The target is an outer membrane protein beta-barrel domain protein from Yoonia.

Target sequence: MKTLAAIVTALTLANPLHALDGYGALSGDYALPHEGSSDFLITVLGGVVTTGAPFAFGAEAELGLALGANGDFNTRRLRGVARYDFGTVTAFGAAGVDQFVYDNATDTGVSLGLGGELDLQGSMALRGEFIRSFIRDGDTENTTTTRLGLVYRF

Starting minibinder sequence: DLIVKIFPKFFEQNEDPMAKMIELLLEFFAADGDDKGGDKDDDKKKLRKEIKKLASEFVAEFRKVMEEELEKAESE

This is the structural model for those sequences.
Amino acid sequence: MKTLAAIVTALTLANPLHALDGYGALSGDYALPHEGSSDFLITVLGGVVTTGAPFAFGAEAELGLALGANGDFNTRRLRGVARYDFGTVTAFGAAGVDQFVYDNATDTGVSLGLGGELDLQGSMALRGEFIRSFIRDGDTENTTTTRLGLVYRF
Amino acid sequence: DLIVKIFPKFFEQNEDPMAKMIELLLEFFAADGDDKGGDKDDDKKKLRKEIKKLASEFVAEFRKVMEEELEKAESE
């Protein structure tokens, strides 16, 4: 609740300044840990970026839910984003902090992501992304996530 | 070419289920952040089931749209 409220409050405050553009997305993620079995997640995210071209900078917050048979966990990310607009395609990189929340443990780490968005009709775009998460707790279990999502730009 | 045809068609056909998925995810995380009682665990379990069912329906619909577009491409 508090984390979601903080995200909504930040987006609300950013909008009155008119210097930021907002967006949301729904994606499917394929997470491949270094050891163990892969998992599929569905994620929702929201973000804001500065107006302007070709460079834009911003932040994203996301919530993900694992749907595989190997565990009941969820993910949370808060990332900074840098974007470069090539026209029909926008490339982006992101870095931030990750939480992997399990029944008995919360694993915290950092992540780096690279991806692109392909403009579709209207305010929609198709996002592809690769995310590498570096987890500090226990044995190091780096996780690579391949993501395909649909972005709605406000 | 196929990406430009498949994804907009899939989105147009599934706009309402996508909104439902977002709603279910937000409900799941609202339940997760509030309380740890037994009632909240049952609600999260039920929501997880609904989310998984809807995700399976998305995969089936995407496969259907993809097969239709591939058949059109082969006919031409």
């Amino acid at each position: 609740m508090k984390t979601l409220a903080a995200i909504v409050t930040a987006l609300t405050l950013a909008n009155p300044l008119h210097a930021l553009d907002g967006y949301g997305a729904l994606s499917g993620d394929y997470a491949l840990p270094h050891e163990g079995s892969s998992d599929f997640l569905i994620t929702v995210l929201g973000g804001v970026v500065t107006t302007g071209a070709p460079f834009a900078f911003g932040a994203e917050a996301e919530l993900g839910l694992a749907l595989g048979a190997n565990g009941d966990f969820n993910t949370r990310r808060l990332r900074g984003v840098a974007r470069y607009d090539f026209g029909t395609v926008t490339a982006f990189g992101a870095a931030g902090v990750d939480q992997f929340v399990y029944d008995n443990a919360t694993d915290t780490g950092v992540s780096l992501g690279l991806g692109g968005e392909l403009d579709l009709q209207g305010s929609m775009a198709l996002r592809g992304e690769f995310i590498r998460s570096f987890i500090r707790d226990g044995d190091t279990e780096n996780t690579t996530t391949t993501r395909l999502g649909l972005v709605y730009r406000f | 070419d196929l990406i430009v045809k498949i994804f907009p068609k899939f989105f147009e056909q599934n706009e309402d289920p996508m909104a439902k998925m977002i709603e279910l995810l937000l409900e799941f995380f609202a339940a997760d952040g509030d309380d740890k009682g037994g009632d909240k665990d049952d609600d999260k379990k039920k929501l997880r089931k609904e989310i998984k069912k809807l995700a399976s329906e998305f995969v089936a619909e995407f496969r259907k749209v993809m097969e239709e577009e591939l058949e059109k491409a082969e006919s031409e």

All structures and effects on binding described here are computed estimates, untested by experiment.

Problem: The starting design has no reliable pose on the target, so its contacts are unknown. If we change binder leucine 25 to lysine and phenylalanine 29 to tyrosine, both in the first helix, do we lose predicted affinity?

Solution: Yes, predicted affinity falls, and the starting design remains the baseline, the design to beat. The variant has no reliable pose either, so contacts cannot explain the result.

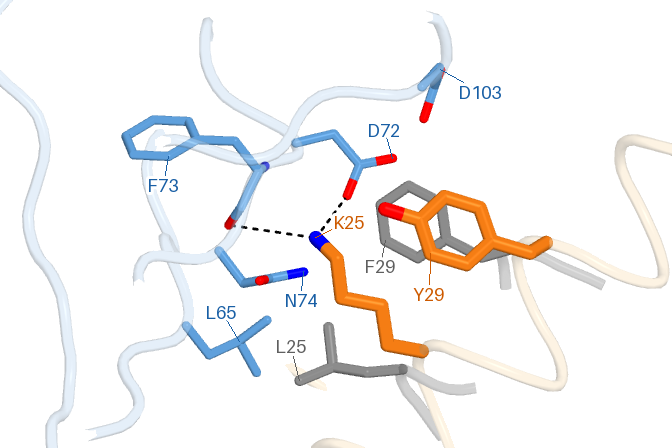
Leucine 25 to lysine and phenylalanine 29 to tyrosine near target Leu65, Asp72 and Asn74, with the old binder laid onto the new pose, old side chains gray, new ones orange and target residues blue. Throughout, dashed lines are the polar contacts of just the one model drawn; the text counts only contacts that most of the models share.

Problem: The baseline's contacts are still unknown. Is changing proline 8 to glutamine, methionine 18 to valine and phenylalanine 29 to glutamine in its first helix tolerated without loss of predicted affinity?

Solution: No, predicted affinity is lost and the baseline stays. The binder's placement remains too uncertain to suggest why.

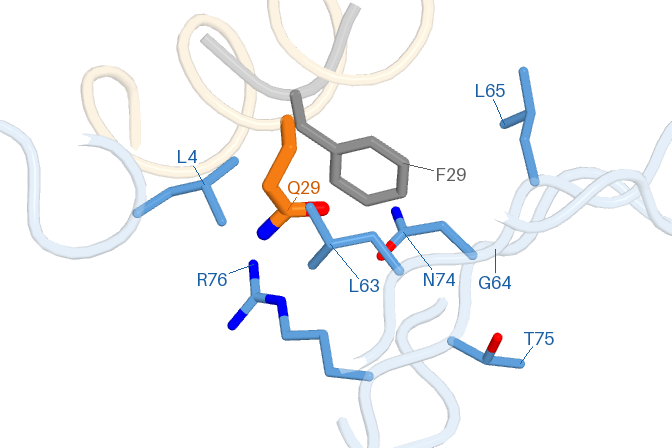
Phenylalanine 29 to glutamine, with target Leu63, Gly64, Asn74 and Arg76.

Problem: Binder Glu12 and Phe28, also in the first helix, have no known partners. True or false: changing glutamate 12 to asparagine and phenylalanine 28 to tyrosine loosens predicted binding.

Solution: False; the variant is predicted to bind more tightly and becomes the baseline. A credible pose emerges, with binder Tyr28 against target Leu65 and binder Asn12 grazing target Gln121 and Met124. Tyrosine may suit the interface edge by covering a leucine while leaving its hydroxyl exposed, but either substitution could be responsible.

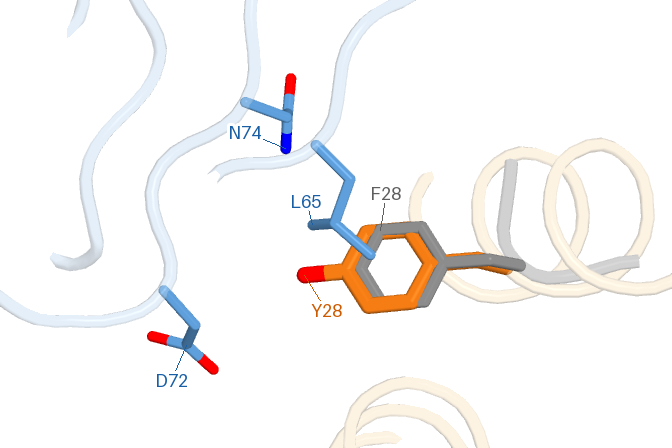
Phenylalanine 28 to tyrosine, with target Leu65, Asp72 and Asn74.

Problem: In the binder's first helix, Phe11 rests on target Met124 and Leu150, Ile22 meets target Val44, and Pro17 has no lasting partner. Is changing phenylalanine 11 to alanine, proline 17 to glycine and isoleucine 22 to valine an upgrade for predicted binding?

Solution: Yes, it is a predicted upgrade, and all three carry forward. Ala11 keeps target Met124 and Val22 keeps target Val44, while binder positions 11 and 18 lose target Leu150. The contacts do not explain the gain, though removing a proline may relax the helix.

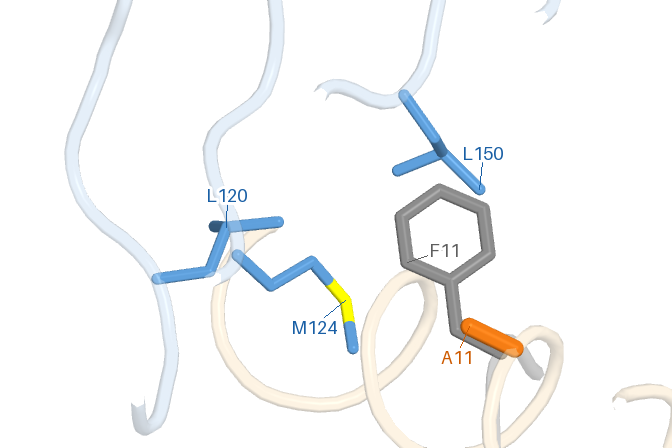
Phenylalanine 11 to alanine, with target Leu120, Met124 and Leu150.

Problem: In the binder's second helix, Arg48 and Ile51 lie against target Leu65 and Leu67. Arg48 also forms a salt bridge with target Asp72 and hydrogen bonds to the target backbone at Ala66, Gly68 and Gly71. Does changing arginine 48 to glycine and isoleucine 51 to leucine make predicted binding tighter or looser?

Solution: Far looser in the model, so the baseline stands. The variant has no dependable pose. Glycine cannot reach the target loop and tends to destabilize helices, a plausible cause, although the leucine may contribute.

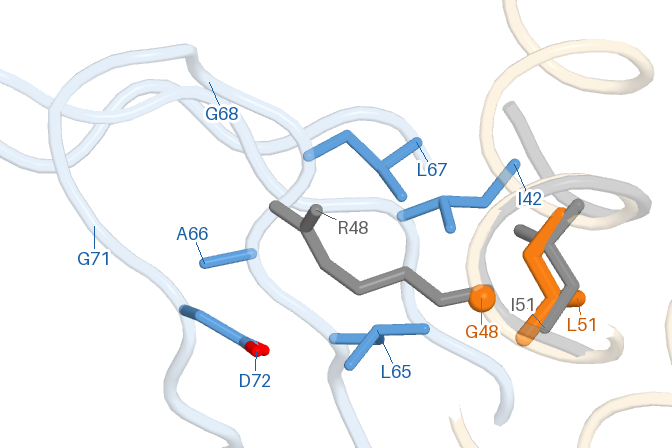
Arginine 48 to glycine and isoleucine 51 to leucine, with the variant laid onto the earlier pose beside target Leu65, Leu67 and Asp72.

Problem: Binder Ile3 brushes target Leu118, Leu120 and Leu126, while binder Met21 sits against target Leu26 and Ile42. Isoleucine 3 to alanine with methionine 21 to glutamate: keep or toss?

Solution: Toss; predicted binding worsens sharply. Ala3 loses target Leu118, and Glu21 retains the methionine's neighbors, probably an unfavorable setting for a charge. Elsewhere, binder Phe29 loses target Arg76, and binder Arg48 loses target Leu67 and Gly68.

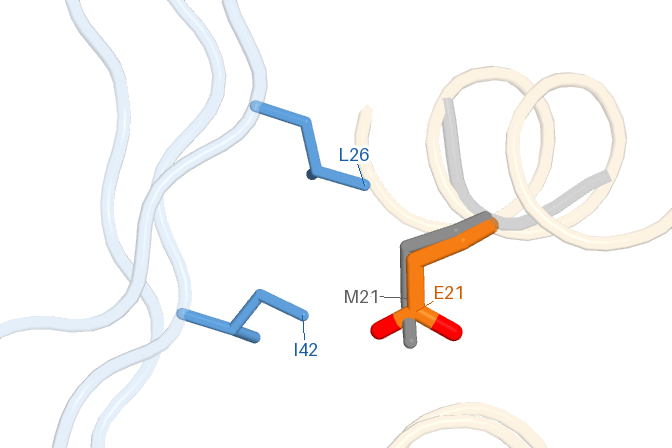
Methionine 21 to glutamate, with target Leu26 and Ile42.

Problem: Binder Phe7 covers target Leu126, Leu148 and Leu150, and binder Phe29 covers target Leu63, Gly64, Asn74 and Arg76. If we change phenylalanine 7 to lysine and phenylalanine 29 to leucine, do we lose predicted affinity?

Solution: Yes, predicted affinity falls steeply, and the baseline stays. No reliable pose survives. Lysine likely suits the leucine patch poorly, and leucine may not replace a flat ring over the target's glycine.

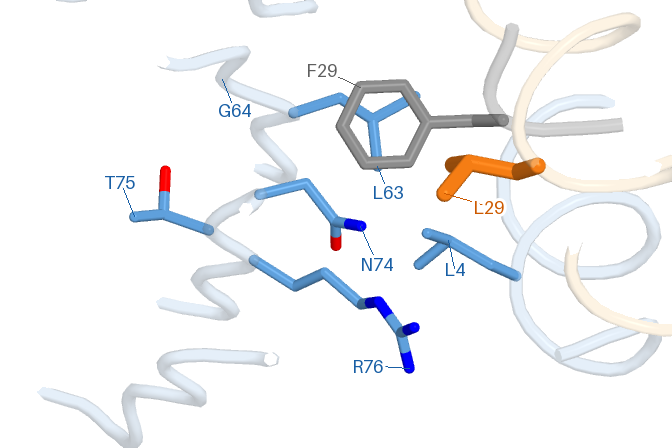
Phenylalanine 29 to leucine, with target Leu63, Gly64, Asn74 and Arg76.

Problem: Binder Val4 skims target Leu118 and Leu120, and binder Pro8 rests on target Leu120 and Gln121. Is changing valine 4 to alanine and proline 8 to threonine tolerated without loss of predicted affinity?

Solution: Yes, and predicted affinity even improves, giving a new baseline. Ala4 keeps the same light contacts, Thr8 retains target Gln121, and binder Phe10 and Met18 now reach target Leu150. Both new residues favor a helix more than their predecessors, which may seat this stretch better.

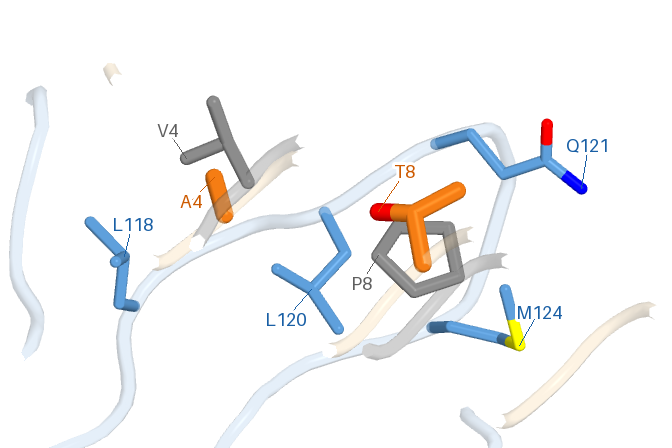
Proline 8 to threonine and valine 4 to alanine, with target Leu118, Leu120 and Gln121.

Problem: Binder Leu25 nestles among target Ile42, Val44 and Leu65, binder Asp32 forms a salt bridge with target Arg76, and binder Glu15 has no lasting partner. True or false: changing glutamate 15 to arginine, leucine 25 to tyrosine and aspartate 32 to asparagine loosens predicted binding.

Solution: True, it is predicted to bind less tightly, and the baseline holds. Tyr25 adds target Leu63, Gly64 and a hydrogen bond to the Ile42 backbone, while Arg15 grazes target Tyr152. However, Asn32 only brushes target Arg76, and binder Thr8, Met21 and Phe29 lose contacts. The missing salt bridge or crowding by the ring may outweigh the additions.

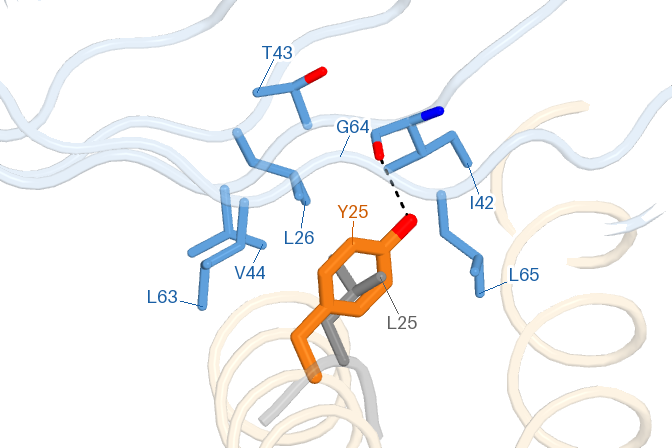
Leucine 25 to tyrosine, with target Ile42, Val44, Leu63 and Leu65.

Problem: Binder Met21 meets target Leu26 and Ile42, binder Lys52 lies along target Leu67 and hydrogen bonds to its backbone, and binder Glu15 is unengaged. Is changing glutamate 15 to arginine, methionine 21 to glutamine and lysine 52 to arginine an upgrade for predicted binding?

Solution: No, it is a predicted sideways move and is not carried forward. The substituted positions keep their contact patterns, and binder Arg48 adds a hydrogen bond to the target Leu67 backbone. Glutamine, uncharged and similar in length, seems an adequate stand-in for methionine.

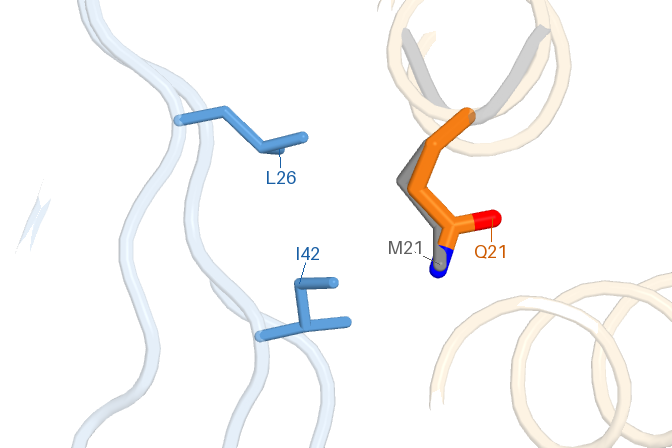
Methionine 21 to glutamine, with target Leu26 and Ile42.

Problem: Binder Phe7 covers target Leu126, Leu148 and Leu150, binder Met21 meets target Leu26 and Ile42, and binder Arg48 grips the target between Leu65 and Asp72. Does changing phenylalanine 7 to isoleucine, methionine 21 to serine and arginine 48 to threonine make predicted binding tighter or looser?

Solution: Much looser by prediction, leaving the baseline unchanged. Ile7 loses target Leu148, Ser21 loses target Ile42, and Thr48 keeps only target Leu65, without the salt bridge or hydrogen bonds. The shorter side chains probably lack reach, though their effects cannot be separated.

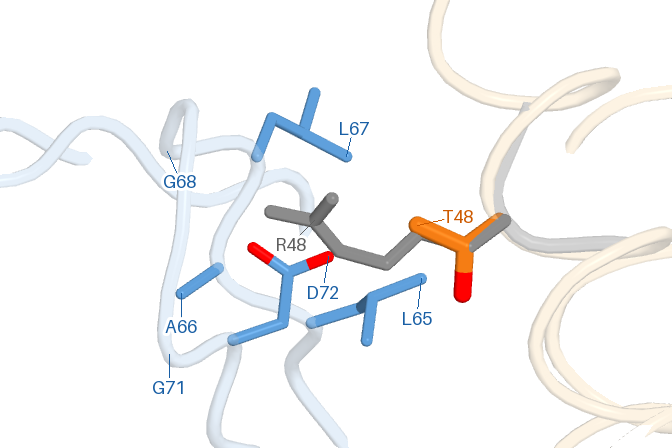
Arginine 48 to threonine, with target Leu65, Ala66, Leu67 and Asp72.

Problem: Binder Arg48 touches target Leu65, Leu67 and Asp72 and hydrogen bonds to the target backbone at Ala66 and Gly68, while binder Glu15 remains unengaged. Glutamate 15 to alanine with arginine 48 to lysine: keep or toss?

Solution: Either. Predicted binding is about the same, so the baseline stays. Ala15 finds no partner, while Lys48 touches target Leu67, hydrogen bonds to the Ala66 backbone and forms a salt bridge with Asp72. Another long, positive side chain apparently serves this loop.

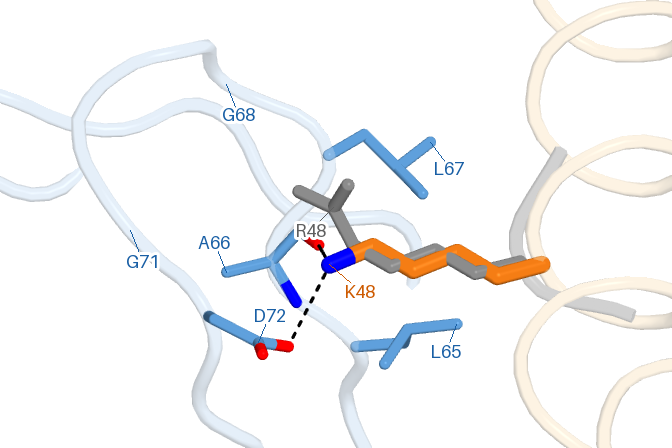
Arginine 48 to lysine, with target Ala66, Leu67 and Asp72.

Problem: Binder Ala4 skims target Leu118 and Leu120, binder Tyr28 leans on target Leu65, and binder Ala19 has no regular contact. If we change alanine 4 to isoleucine, alanine 19 to serine and tyrosine 28 to methionine, do we lose predicted affinity?

Solution: Yes, predicted affinity drops greatly, and the baseline remains. Without a trustworthy pose, contacts offer no explanation. Losing the aromatic ring or the helix-favoring alanines could be the cause.

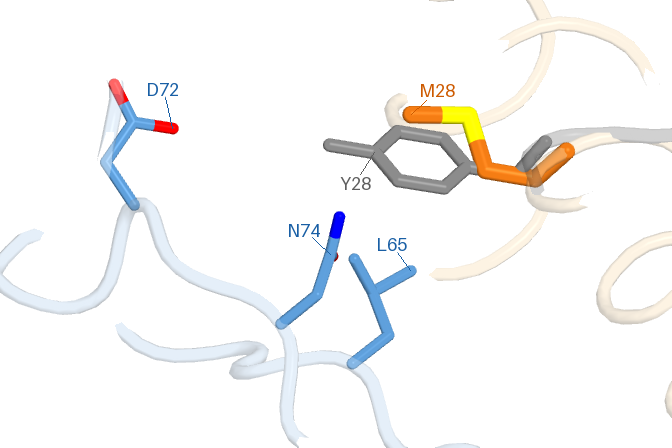
Tyrosine 28 to methionine, with target Leu65, Asp72 and Asn74.

Problem: Binder Leu25 sits among target Ile42, Val44 and Leu65, and binder Ile51 meets target Leu65 and Leu67. Is changing leucine 25 to phenylalanine and isoleucine 51 to valine tolerated without loss of predicted affinity?

Solution: No, predicted affinity is lost, and neither is kept. Val51 retains its partners and Phe25 spreads onto target Thr43, Leu63 and Gly64. Some contacts appear elsewhere, but binder Met18, Val22 and Phe29 lose target Leu150, Val44 and Gly64, respectively. As with tyrosine, a ring at position 25 may displace its neighbors.

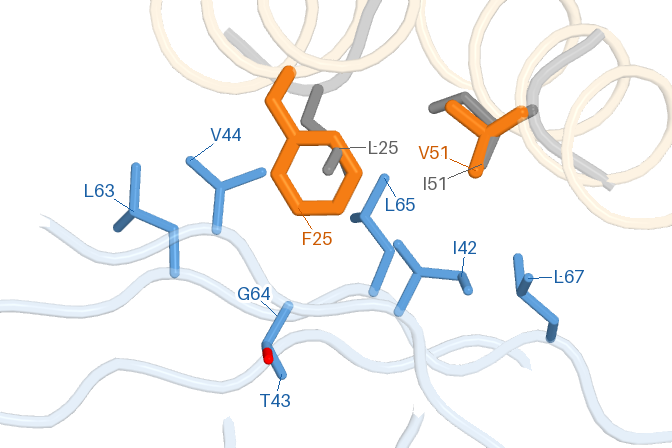
Leucine 25 to phenylalanine and isoleucine 51 to valine, with target Ile42, Val44, Leu65 and Leu67.

Problem: Binder Phe29 covers target Leu63, Gly64, Asn74 and Arg76, while Phe58 in the binder's second helix grazes target Leu26. True or false: changing phenylalanine 29 to asparagine and phenylalanine 58 to valine loosens predicted binding.

Solution: True, predicted binding is far weaker, and the baseline stands. Asn29 keeps only target Leu63, Val58 has no lasting contact, and binder Arg48 loses target Leu67. A small polar side chain probably cannot cover the strand surface as Phe29 does, although removing Phe58 may also matter.

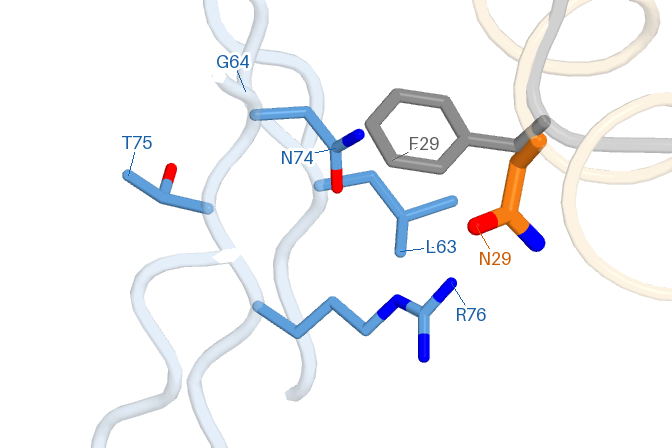
Phenylalanine 29 to asparagine, with target Leu63, Gly64, Asn74 and Arg76.

Problem: Binder Ala4 lightly touches target Leu118 and Leu120, binder Asn12 grazes target Gln121 and Met124, and binder Ala55 brushes target Leu67. Is changing alanine 4 to glycine, asparagine 12 to aspartate and alanine 55 to leucine an upgrade for predicted binding?

Solution: No, it is a large predicted downgrade, and the baseline stays. Leu55 reaches target Phe40, but Gly4 skims only target Leu120 and Asp12 disengages. Binder Met18 and Arg48 lose target Leu150 and Leu65, respectively. A looser helix, an unwelcome charge or added bulk could each contribute.

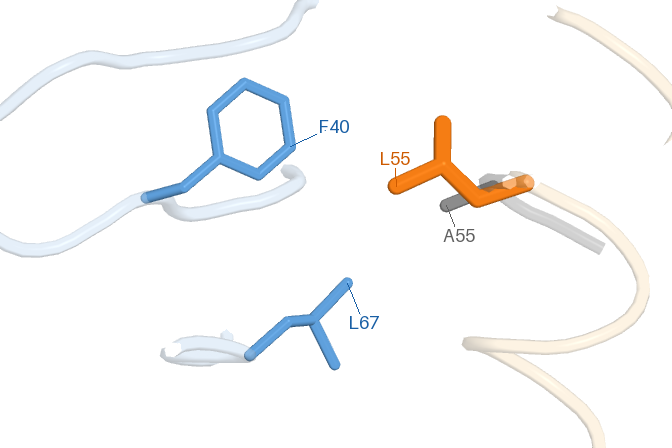
Alanine 55 to leucine, with target Phe40 and Leu67.

Problem: Binder Asp1, at the chain's tip, and Gly33, in the first helix, lack steady partners. Binder Arg48 touches target Leu65, Leu67 and Asp72 and hydrogen bonds to the target backbone at Ala66 and Gly68. Does changing aspartate 1 to serine, glycine 33 to alanine and arginine 48 to lysine make predicted binding tighter or looser?

Solution: Tighter in the model, and this becomes the baseline. Lys48 forms a salt bridge with target Asp72 and hydrogen bonds to the target backbone at Ala66 and Gly71, while Ser1 and Ala33 remain unengaged. Since the earlier variant carrying Lys48 only matches its baseline, these other substitutions may help indirectly, perhaps with alanine steadying the helix.

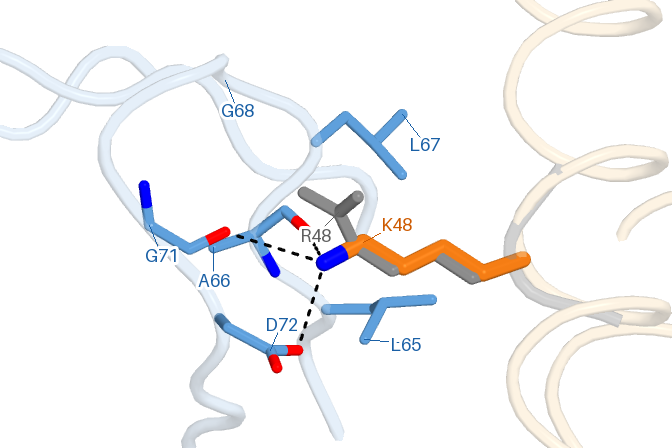
Arginine 48 to lysine, with target Ala66, Gly71 and Asp72.

Problem: Ser56 and Glu61 lie in the binder's second helix without lasting target contacts. Serine 56 to lysine with glutamate 61 to asparagine: keep or toss?

Solution: Either. Predicted binding is essentially unaffected, and the baseline is retained. Neither new residue engages the target, which likely explains the indifference, although binder Lys48 loses its hydrogen bond to target Gly71.

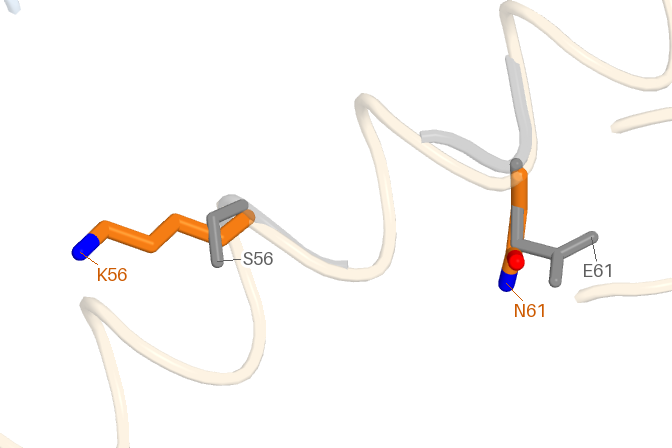
Serine 56 to lysine and glutamate 61 to asparagine, with no target residue close enough to draw.

The best design overall is the baseline that introduces Ser1, Ala33 and Lys48, and it is predicted to bind far better than the start, with a confidently modeled interface. It also inherits Ala4, Thr8, Ala11, Asn12, Gly17, Val22 and Tyr28.

Final sequence: SLIAKIFTKFANQNEDGMAKMVELLLEYFAADADDKGGDKDDDKKKLKKEIKKLASEFVAEFRKVMEEELEKAESE

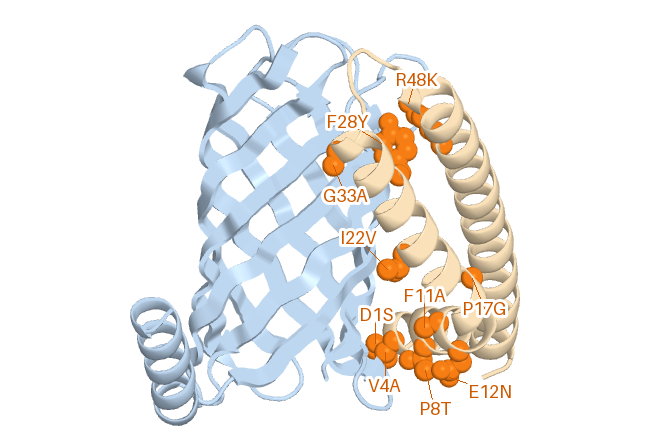
The whole final complex, with the target pale blue, the binder pale orange and side chains that differ from the start as orange spheres.

The predictions favor a binder that lays a largely hydrophobic helix across the target's strands. Binder Phe7 covers target Leu126, Leu148 and Leu150, supported by binder Phe10 and Met18. Aromatic rings also suit binder position 28, against target Leu65, and position 29, over target Leu63 and Gly64. Between these patches, the favored binder residues are a long, uncharged methionine or glutamine at 21 and aliphatic Val22 and Leu25, facing target Leu26, Ile42 and Val44.

Around that core, the predictions favor binder Asp32 opposite target Arg76, lysine or arginine at binder position 48 for target Asp72 and the nearby backbone, and binder Ile51 and Lys52 against target Leu67. They disfavor charges on the hydrophobic patches, rings at binder position 25, short side chains at 21 or 48, and the tested replacements of Phe7 and Phe29. Because every trial combines substitutions, each of these preferences remains an inference.